The target is a bacterial AMP-binding protein, or possibly one domain of it: TEVDYPKEKTIVDLFLEQVSKTPEAIAVVFEGEELSYKELDNRSNQLGHYLQDQGVEPDDLVGICLDRSLEMLIGILGILKSGGAYVPIDPEYPKDRIDYMLDDAGIRLVLSIETSVDVIANREDLS

The starting binder is a nanobody, numbered sequentially along its chain like the target: QVQLQESGGGLVQAGGSLRLSCAASGTDISTVGMGWYRQAPGKQREWVAGINTKGSTRYADFVKGRFTISRDNAKNTVFLQMNSLKPEDTAVYYCNRRVIDISGGLGPWGKGTQVTVSS

Predicted structure:
């Protein structure tokens, strides 16, 4: 008996099922901070829509250059919800190695966190 | 510090052409994707065109076929060739790296260059 071709659910599909079942349950804990399924869903939806507005289309490669964090999970889910595919980039790699990876992969855009670019002054213009 | 200087805008009749330039400093544009954006009065800034590190291009539906994004890595400069301009293309145009701060917005931005298309 061959293994048939089942209709598999994506990671996003499974996540959304859990949000529907237990929206107030804690989905992730990192270094003492917590997000519920509802909070994670809200933040990743906002990011996914934003990425689509930035021109991300299905199967576009989007780099994600973040340390392990709540933001990393939000980023991954947001990219997947936008229809893109994420490409993890370790921020601890030397800059030359990161630059090579970005060039080699043909990345459409990169998600990062403001602290990794050391631009607190730029954030003042936004708040 | 990354700085972006847009130029090449101006007043042009509908159907005309303009070529925008974006000179970057403090970053090597060959290692990241670059894009053009625009903001008309009273509207949110919107994506117009992008070019990835491999030179592959993508365009918003409303400008596809009329604009061409390109870059000259040796000059650290990005271009937007705009043909068949329409009055609805009137806006301030900006360039930026395709690096998004996940906790906020895009930054930094240049001052932009005004494009005005008369009917």
């Amino acid at each position: 008996t061959e293994v048939d071709y089942p209709k598999e659910k994506t990671i996003v599909d499974l996540f959304l099922e859990q949000v529907s079942k237990t929206p107030e349950a804690i989905a992730v804990v990192f270094e003492g901070e917590e997000l519920s399924y509802k909070e994670l869903d809200n933040r990743s939806n906002q990011l996914g829509h934003y990425l689509q507005d930035q021109g991300v289309e299905p199967d576009d490669l989007v780099g994600i250059c973040l340390d392990r964090s709540l933001e990393m999970l939000i980023g991954i889910l947001g990219i997947l919800k936008s229809g893109g595919a994420y490409v993890p980039i370790d921020p601890e790699y030397p800059k030359d190695r990161i630059d090579y990876m970005l060039d080699d992969a043909g990345i459409r855009l990169v998600l990062s966190i403001e602290t990794s670019v050391d631009v607190i002054a730029n954030r003042e213009d936004l708040s | 510090q990354v700085q972006l200087q847009e130029s090449g805008g101006g007043l042009v009749q509908a159907g005309g052409s303009l070529r925008l330039s974006c000179a970057a400093s403090g970053t090597d544009i060959s290692t990241v994707g670059m894009g053009w954006y625009r903001q008309a009065p009273g509207k949110q800034r919107e994506w117009v065109a992008g070019i990835n590190t491999k030179g592959s291009t993508r365009y918003a539906d409303f400008v596809k076929g009329r604009f061409t994004i390109s870059r000259d890595n040796a000059k650290n400069t990005v271009f937007l060739q705009m043909n068949s301009l329409k009055p609805e293309d009137t806006a301030v145009y900006y360039c930026n790296r395709r690096v998004i701060d996940i906790s906020g917005g895009l930054g930094p931005w240049g001052k932009g260059t005004q494009v005005t298309v008369s009917s």

All structures here are computer models, and every effect on binding is predicted by scoring them, not measured.

What happens with tyrosine in place of the binder's Ser56, Ile100 and Leu106? The variant is expected to be a far weaker binder, and the starting design remains the template for further replacements. Ser56 in CDR2 hydrogen-bonds to target Arg108. In CDR3, Ile100 rests against target Tyr50, Leu109 and Leu111 while its backbone pairs with Val110 and Ser112, and Leu106 only grazes the surface. The rings may crowd the interface, but the variant has no reliable pose to show how.

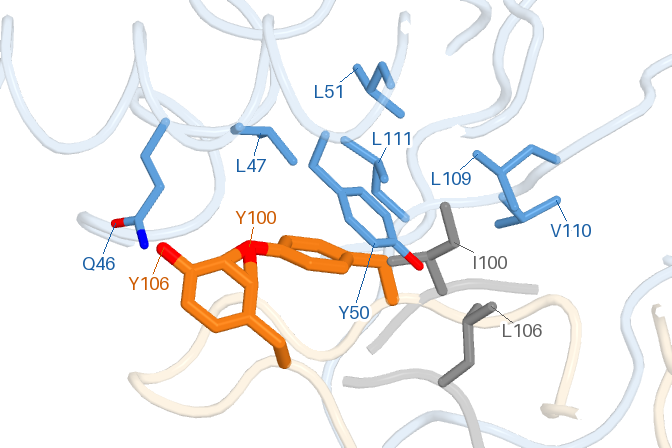
Tyrosine in place of Ile100 and Leu106 near target Tyr50, Leu109 and Leu111, with old side chains gray, new ones orange and target residues blue. These views use one predicted model apiece and draw its polar contacts as dashes; the discussion ignores those that don't recur across predictions.

How does the binder fare with tyrosine in place of Asp28, isoleucine in place of Val32 and glutamine in place of Arg98? It is far superior by the score and becomes the template. In CDR1, Tyr28 reaches target Leu126, where aspartate had no steady partner, while position 32 remains a glancing contact. Gln98 in CDR3 gives up arginine's hydrogen bond to target Gln54 for one to Arg108, keeping the backbone pairing with Val110. Elsewhere, binder Tyr37 bonds to target Gln54, and binder Ser56 releases target Arg108. Removing a positive charge near that arginine plausibly helps, though this step isolates no single replacement.

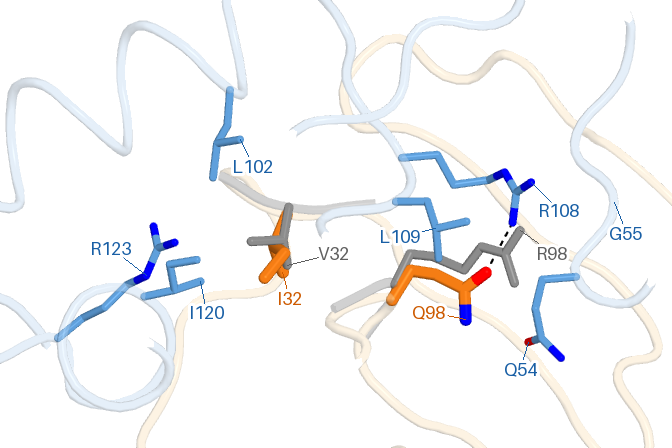
Glutamine in place of Arg98 and isoleucine in place of Val32, with target Gln54, Arg108, Leu109 and Ile120.

What does glutamate in place of Gln98 do? The score is about the same, and the template keeps glutamine. The hydrogen bond to target Arg108 becomes a salt bridge, while binder Tyr28 and Tyr37 lose their contacts. Those losses, or the cost of stripping water from a charge, may offset the ion pair.

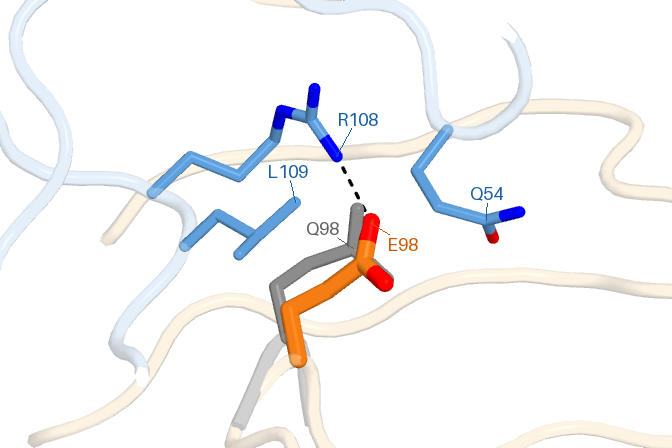
Glutamate in place of Gln98, with target Gln54, Arg108 and Leu109.

What about arginine in place of Tyr28? Predicted binding hardly changes, so tyrosine stays. Arginine leaves target Leu126 and merely brushes Asp99 and Asn122, which suggests that the ring's packing contributes little.

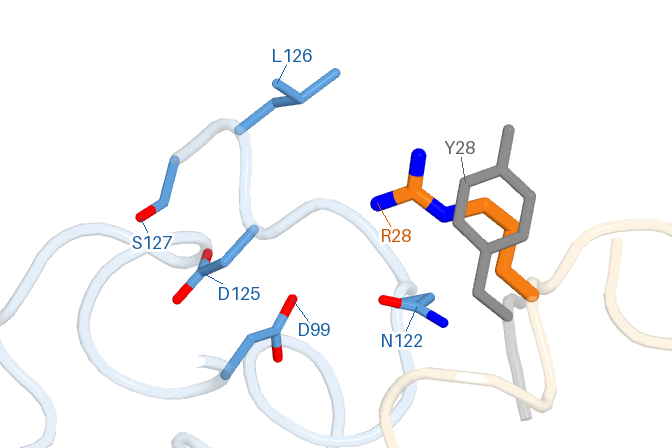
Arginine in place of Tyr28, with target Asp99, Asn122 and Leu126.

What follows from tryptophan in place of Gly26, asparagine in place of Lys54 and glutamate in place of Gln98? A much weaker binder is expected, and the template stands. Glu98 again pairs with target Arg108 and was harmless alone, so suspicion falls on the other two. Trp26, like glycine, scarcely meets target Leu126. Lys54 in CDR2 lies against target Asp103, Asp104 and Gly106, bonding to the Asp103 backbone, whereas Asn54 keeps only Gly106. Losing a long, positive side chain beside two aspartates is a plausible cause.

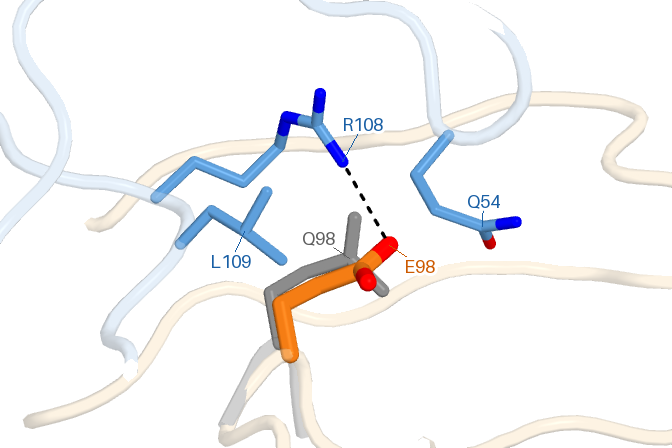
Glutamate in place of Gln98, one of this step's replacements, with target Gln54, Arg108 and Leu109.

Does anything change with lysine in place of Arg58 and leucine in place of Ile102? This pair is expected to make a stronger binder, and it forms the new template. Lys58 in CDR2 preserves the salt bridges to target Glu57 and Asp60. In CDR3, Ile102 packs against target Leu111, while Leu102 reaches the helix residues Leu47 and Glu71 and retains the backbone bond to Ser112. Leucine branches farther from the backbone and may fit this pocket better, although lysine could share the credit.

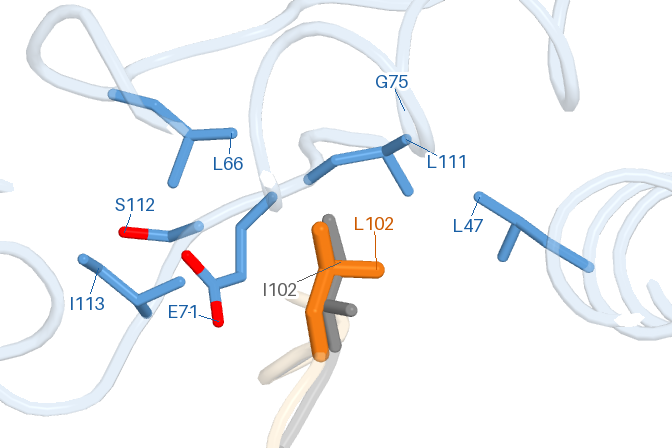
Leucine in place of Ile102, with target Leu47, Glu71, Leu111 and Ser112.

How does the design respond to lysine in place of Leu102? It is far inferior by the score, and leucine is retained. Lysine makes no salt bridge with target Glu71. It loses the packing and the bond to target Ser112, only skimming Leu111 and Ile113. The largely nonpolar pocket appears to be a poor home for a charge.

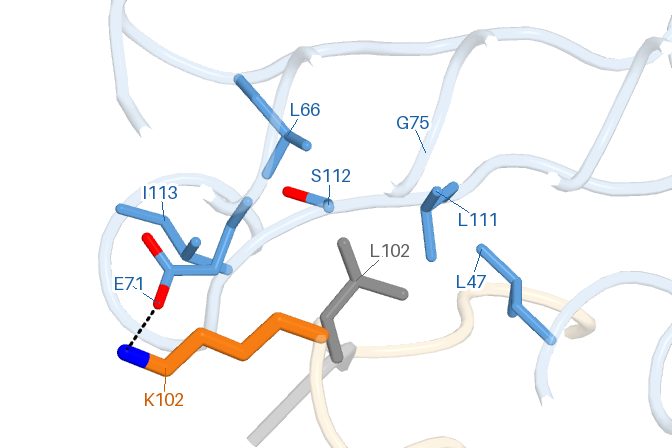
Lysine in place of Leu102, with target Leu47, Leu66, Glu71 and Leu111.

What comes of isoleucine in place of Tyr28 and arginine in place of Gln98? The prediction is a far weaker binder, so neither is kept. The template's contacts with target Leu126 and Arg108 are at stake, but the variant cannot be placed reliably. Since position 28 tolerated an earlier replacement, repulsion between binder Arg98 and target Arg108 is the likelier suspect. Even so, the starting design docks with Arg98.

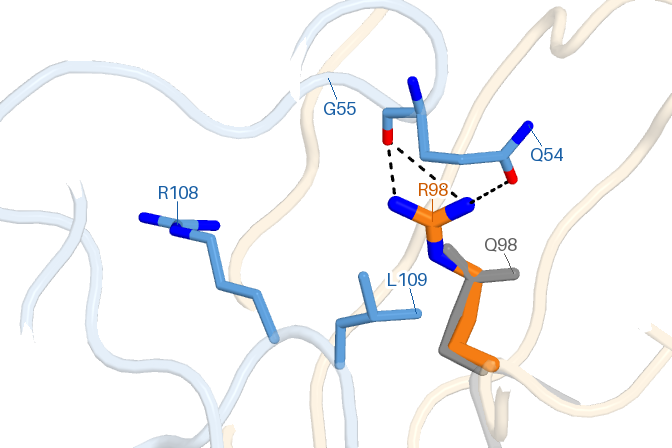
Arginine in place of Gln98, with target Gln54, Arg108 and Leu109.

Consider leucine in place of both Gly33 and Gly50, with proline in place of Ile100: what results? By the score the variant is greatly inferior, and the template is unchanged. No dependable pose emerges. Both glycines, in CDR1 and CDR2, lie near target Arg108, where leucines may lack room. Proline has no amide hydrogen, so it could not maintain Ile100's full backbone pairing with target Val110 and Ser112. Any of these could be responsible.

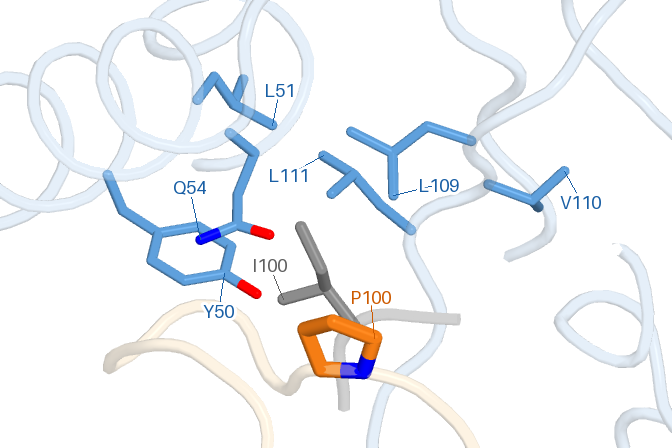
Proline in place of Ile100, with target Tyr50, Leu109, Val110 and Leu111.

What is the effect of phenylalanine in place of Val99 and arginine in place of Ile100? The design is expected to be a much weaker binder and is set aside. Val99 packs against target Ile120, and Ile100 against target Tyr50, Leu109 and Leu111. A bulky ring and a charge may suit these nonpolar sites poorly, though the variant's pose is too uncertain to tell.

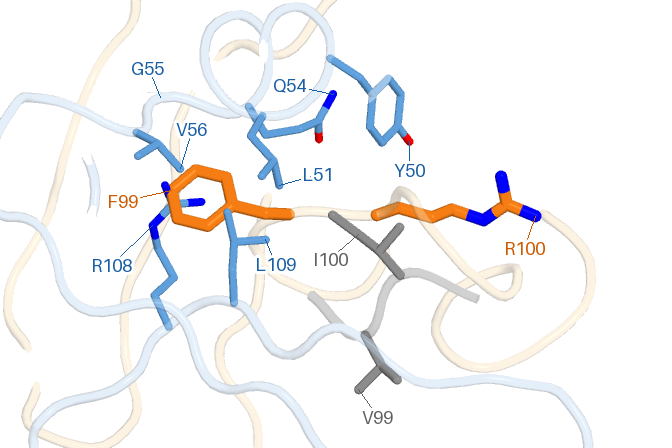
Arginine in place of Ile100 and phenylalanine in place of Val99, laid onto the template's pose near target Tyr50, Leu51 and Leu109.

And proline in place of Gly105? The variant is superior by the score and takes over as the template. Glycine has no steady target contact, and proline only brushes target Tyr50, so the benefit is probably indirect. Binder Ile32 and Arg97 now pack against target Ala121, and binder Val99 against target Val117, although binder Leu102 loses its backbone bond to target Ser112. Proline may stiffen CDR3 in a shape that suits the surface.

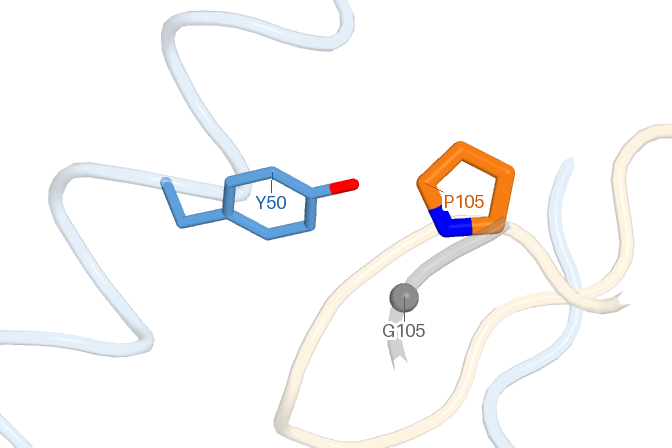
Proline in place of Gly105, with target Tyr50.

Where do arginine in place of Lys58 and alanine in place of Gly104 lead? Expected binding is far weaker, and the template holds. Lys58 pairs with target Glu57 and Asp60, and Gly104 sits lightly by target Tyr50; the variant yields no trustworthy pose. Arginine made the same salt bridges in earlier designs, which points toward alanine. The loop may need a backbone bend that glycine adopts most easily.

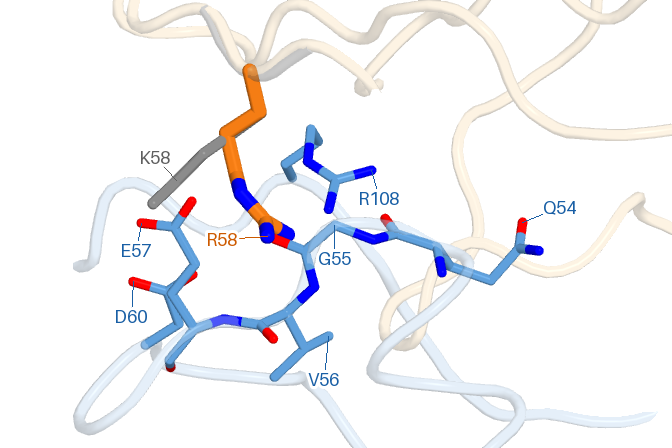
Arginine in place of Lys58, laid onto the template's pose near target Glu57, Asp60 and Arg108.

What do asparagine in place of Gly33 and tryptophan in place of Leu102 bring? The result is far inferior by the score, and both are dropped. Asn33 adds hydrogen bonds to the backbone of target Ile107 and Arg108. Trp102 keeps target Leu47, Glu71 and Leu111, trading Ile74 for Leu66. Binder Thr31 and Asn52 lose some packing, but the contacts do not explain so large a decline. Strain from the added bulk is one possibility.

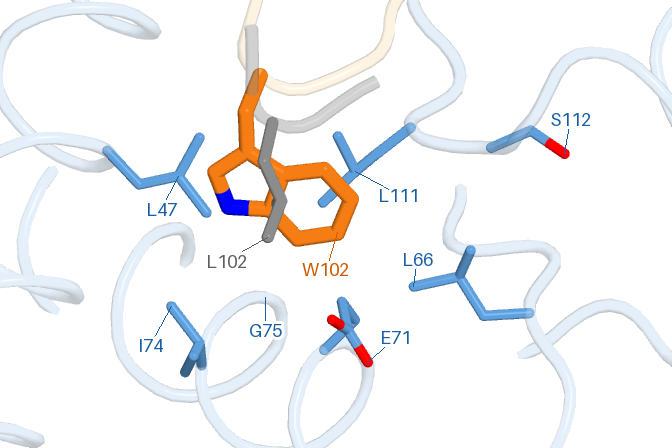
Tryptophan in place of Leu102, with target Leu47, Leu66, Glu71, Ile74 and Leu111.

How do valine in place of Thr31 and serine in place of Gly104 turn out? A far weaker binder is expected, leaving the template as it is. Val31 in CDR1 still touches target Asp99 but lacks the hydroxyl that bonded to Asn122, and Ser104 has no steady partner. The pose shifts, costing binder Thr53 its bond to target Asp103 and binder Leu102 its contact with target Ile74. Either replacement could be at fault.

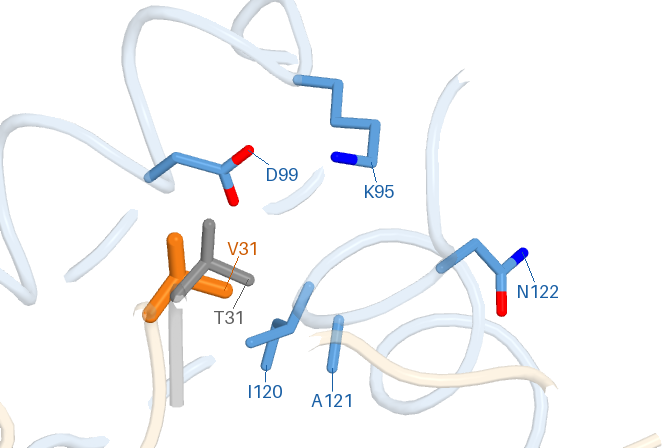
Valine in place of Thr31, with target Asp99, Ala121 and Asn122.

What happens with asparagine in place of Thr31? The score is essentially level, and threonine stays. Asn31 hydrogen-bonds to target Asp99 instead of Asn122 and packs against both, while binder Thr27 and Ile32 lose contacts with target Ala121. Either small polar side chain seems to serve.

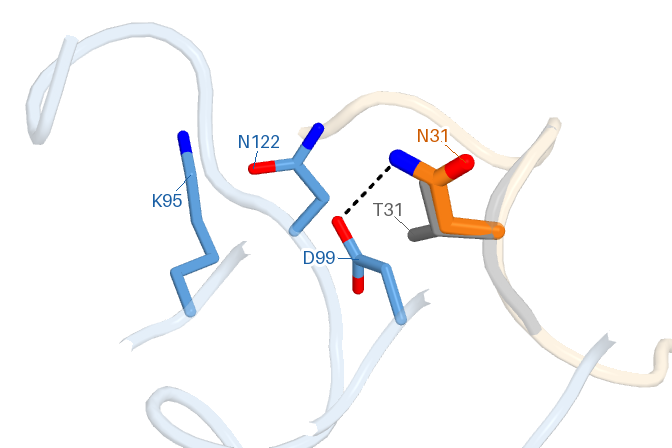
Asparagine in place of Thr31, with target Lys95, Asp99 and Asn122.

The best design carries Tyr28, Ile32, Lys58, Gln98, Leu102 and Pro105. It is confidently modelled and expected to be a far stronger binder than the start: QVQLQESGGGLVQAGGSLRLSCAASGTYISTIGMGWYRQAPGKQREWVAGINTKGSTKYADFVKGRFTISRDNAKNTVFLQMNSLKPEDTAVYYCNRQVIDLSGPLGPWGKGTQVTVSS

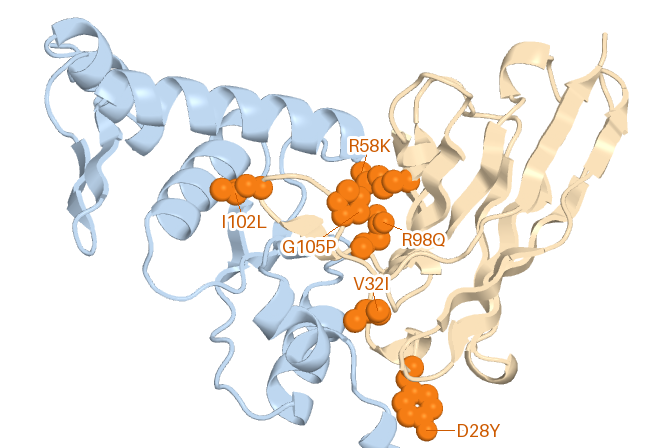
The final complex, with the target pale blue, the binder pale orange and side chains that differ from the start as orange spheres.

For this target, the predictions favor a CDR3 that pairs its backbone with the target strand at Val110 and Ser112 and covers the adjoining nonpolar surface with moderate-sized aliphatic side chains. Binder Val99 meets target Val117 and Ile120, binder Ile100 meets target Tyr50, Leu109 and Leu111, and binder Leu102 sits among target Leu47, Glu71, Ile74 and Leu111. Glycine at 104 and proline at 105 appear to shape this loop.

Around that core, the models prefer glutamine or glutamate at binder position 98 facing target Arg108, lysines at 54 and 58 beside the target's acidic patches, and threonine or asparagine at 31 near target Asp99 and Asn122. The clearest thing to avoid is lysine at 102. On evidence from combined replacements only, the predictions also discourage bulky rings at 99, 100 and 102, proline or arginine at 100, arginine at 98, and larger residues in place of binder Gly33, Gly50 or Gly104.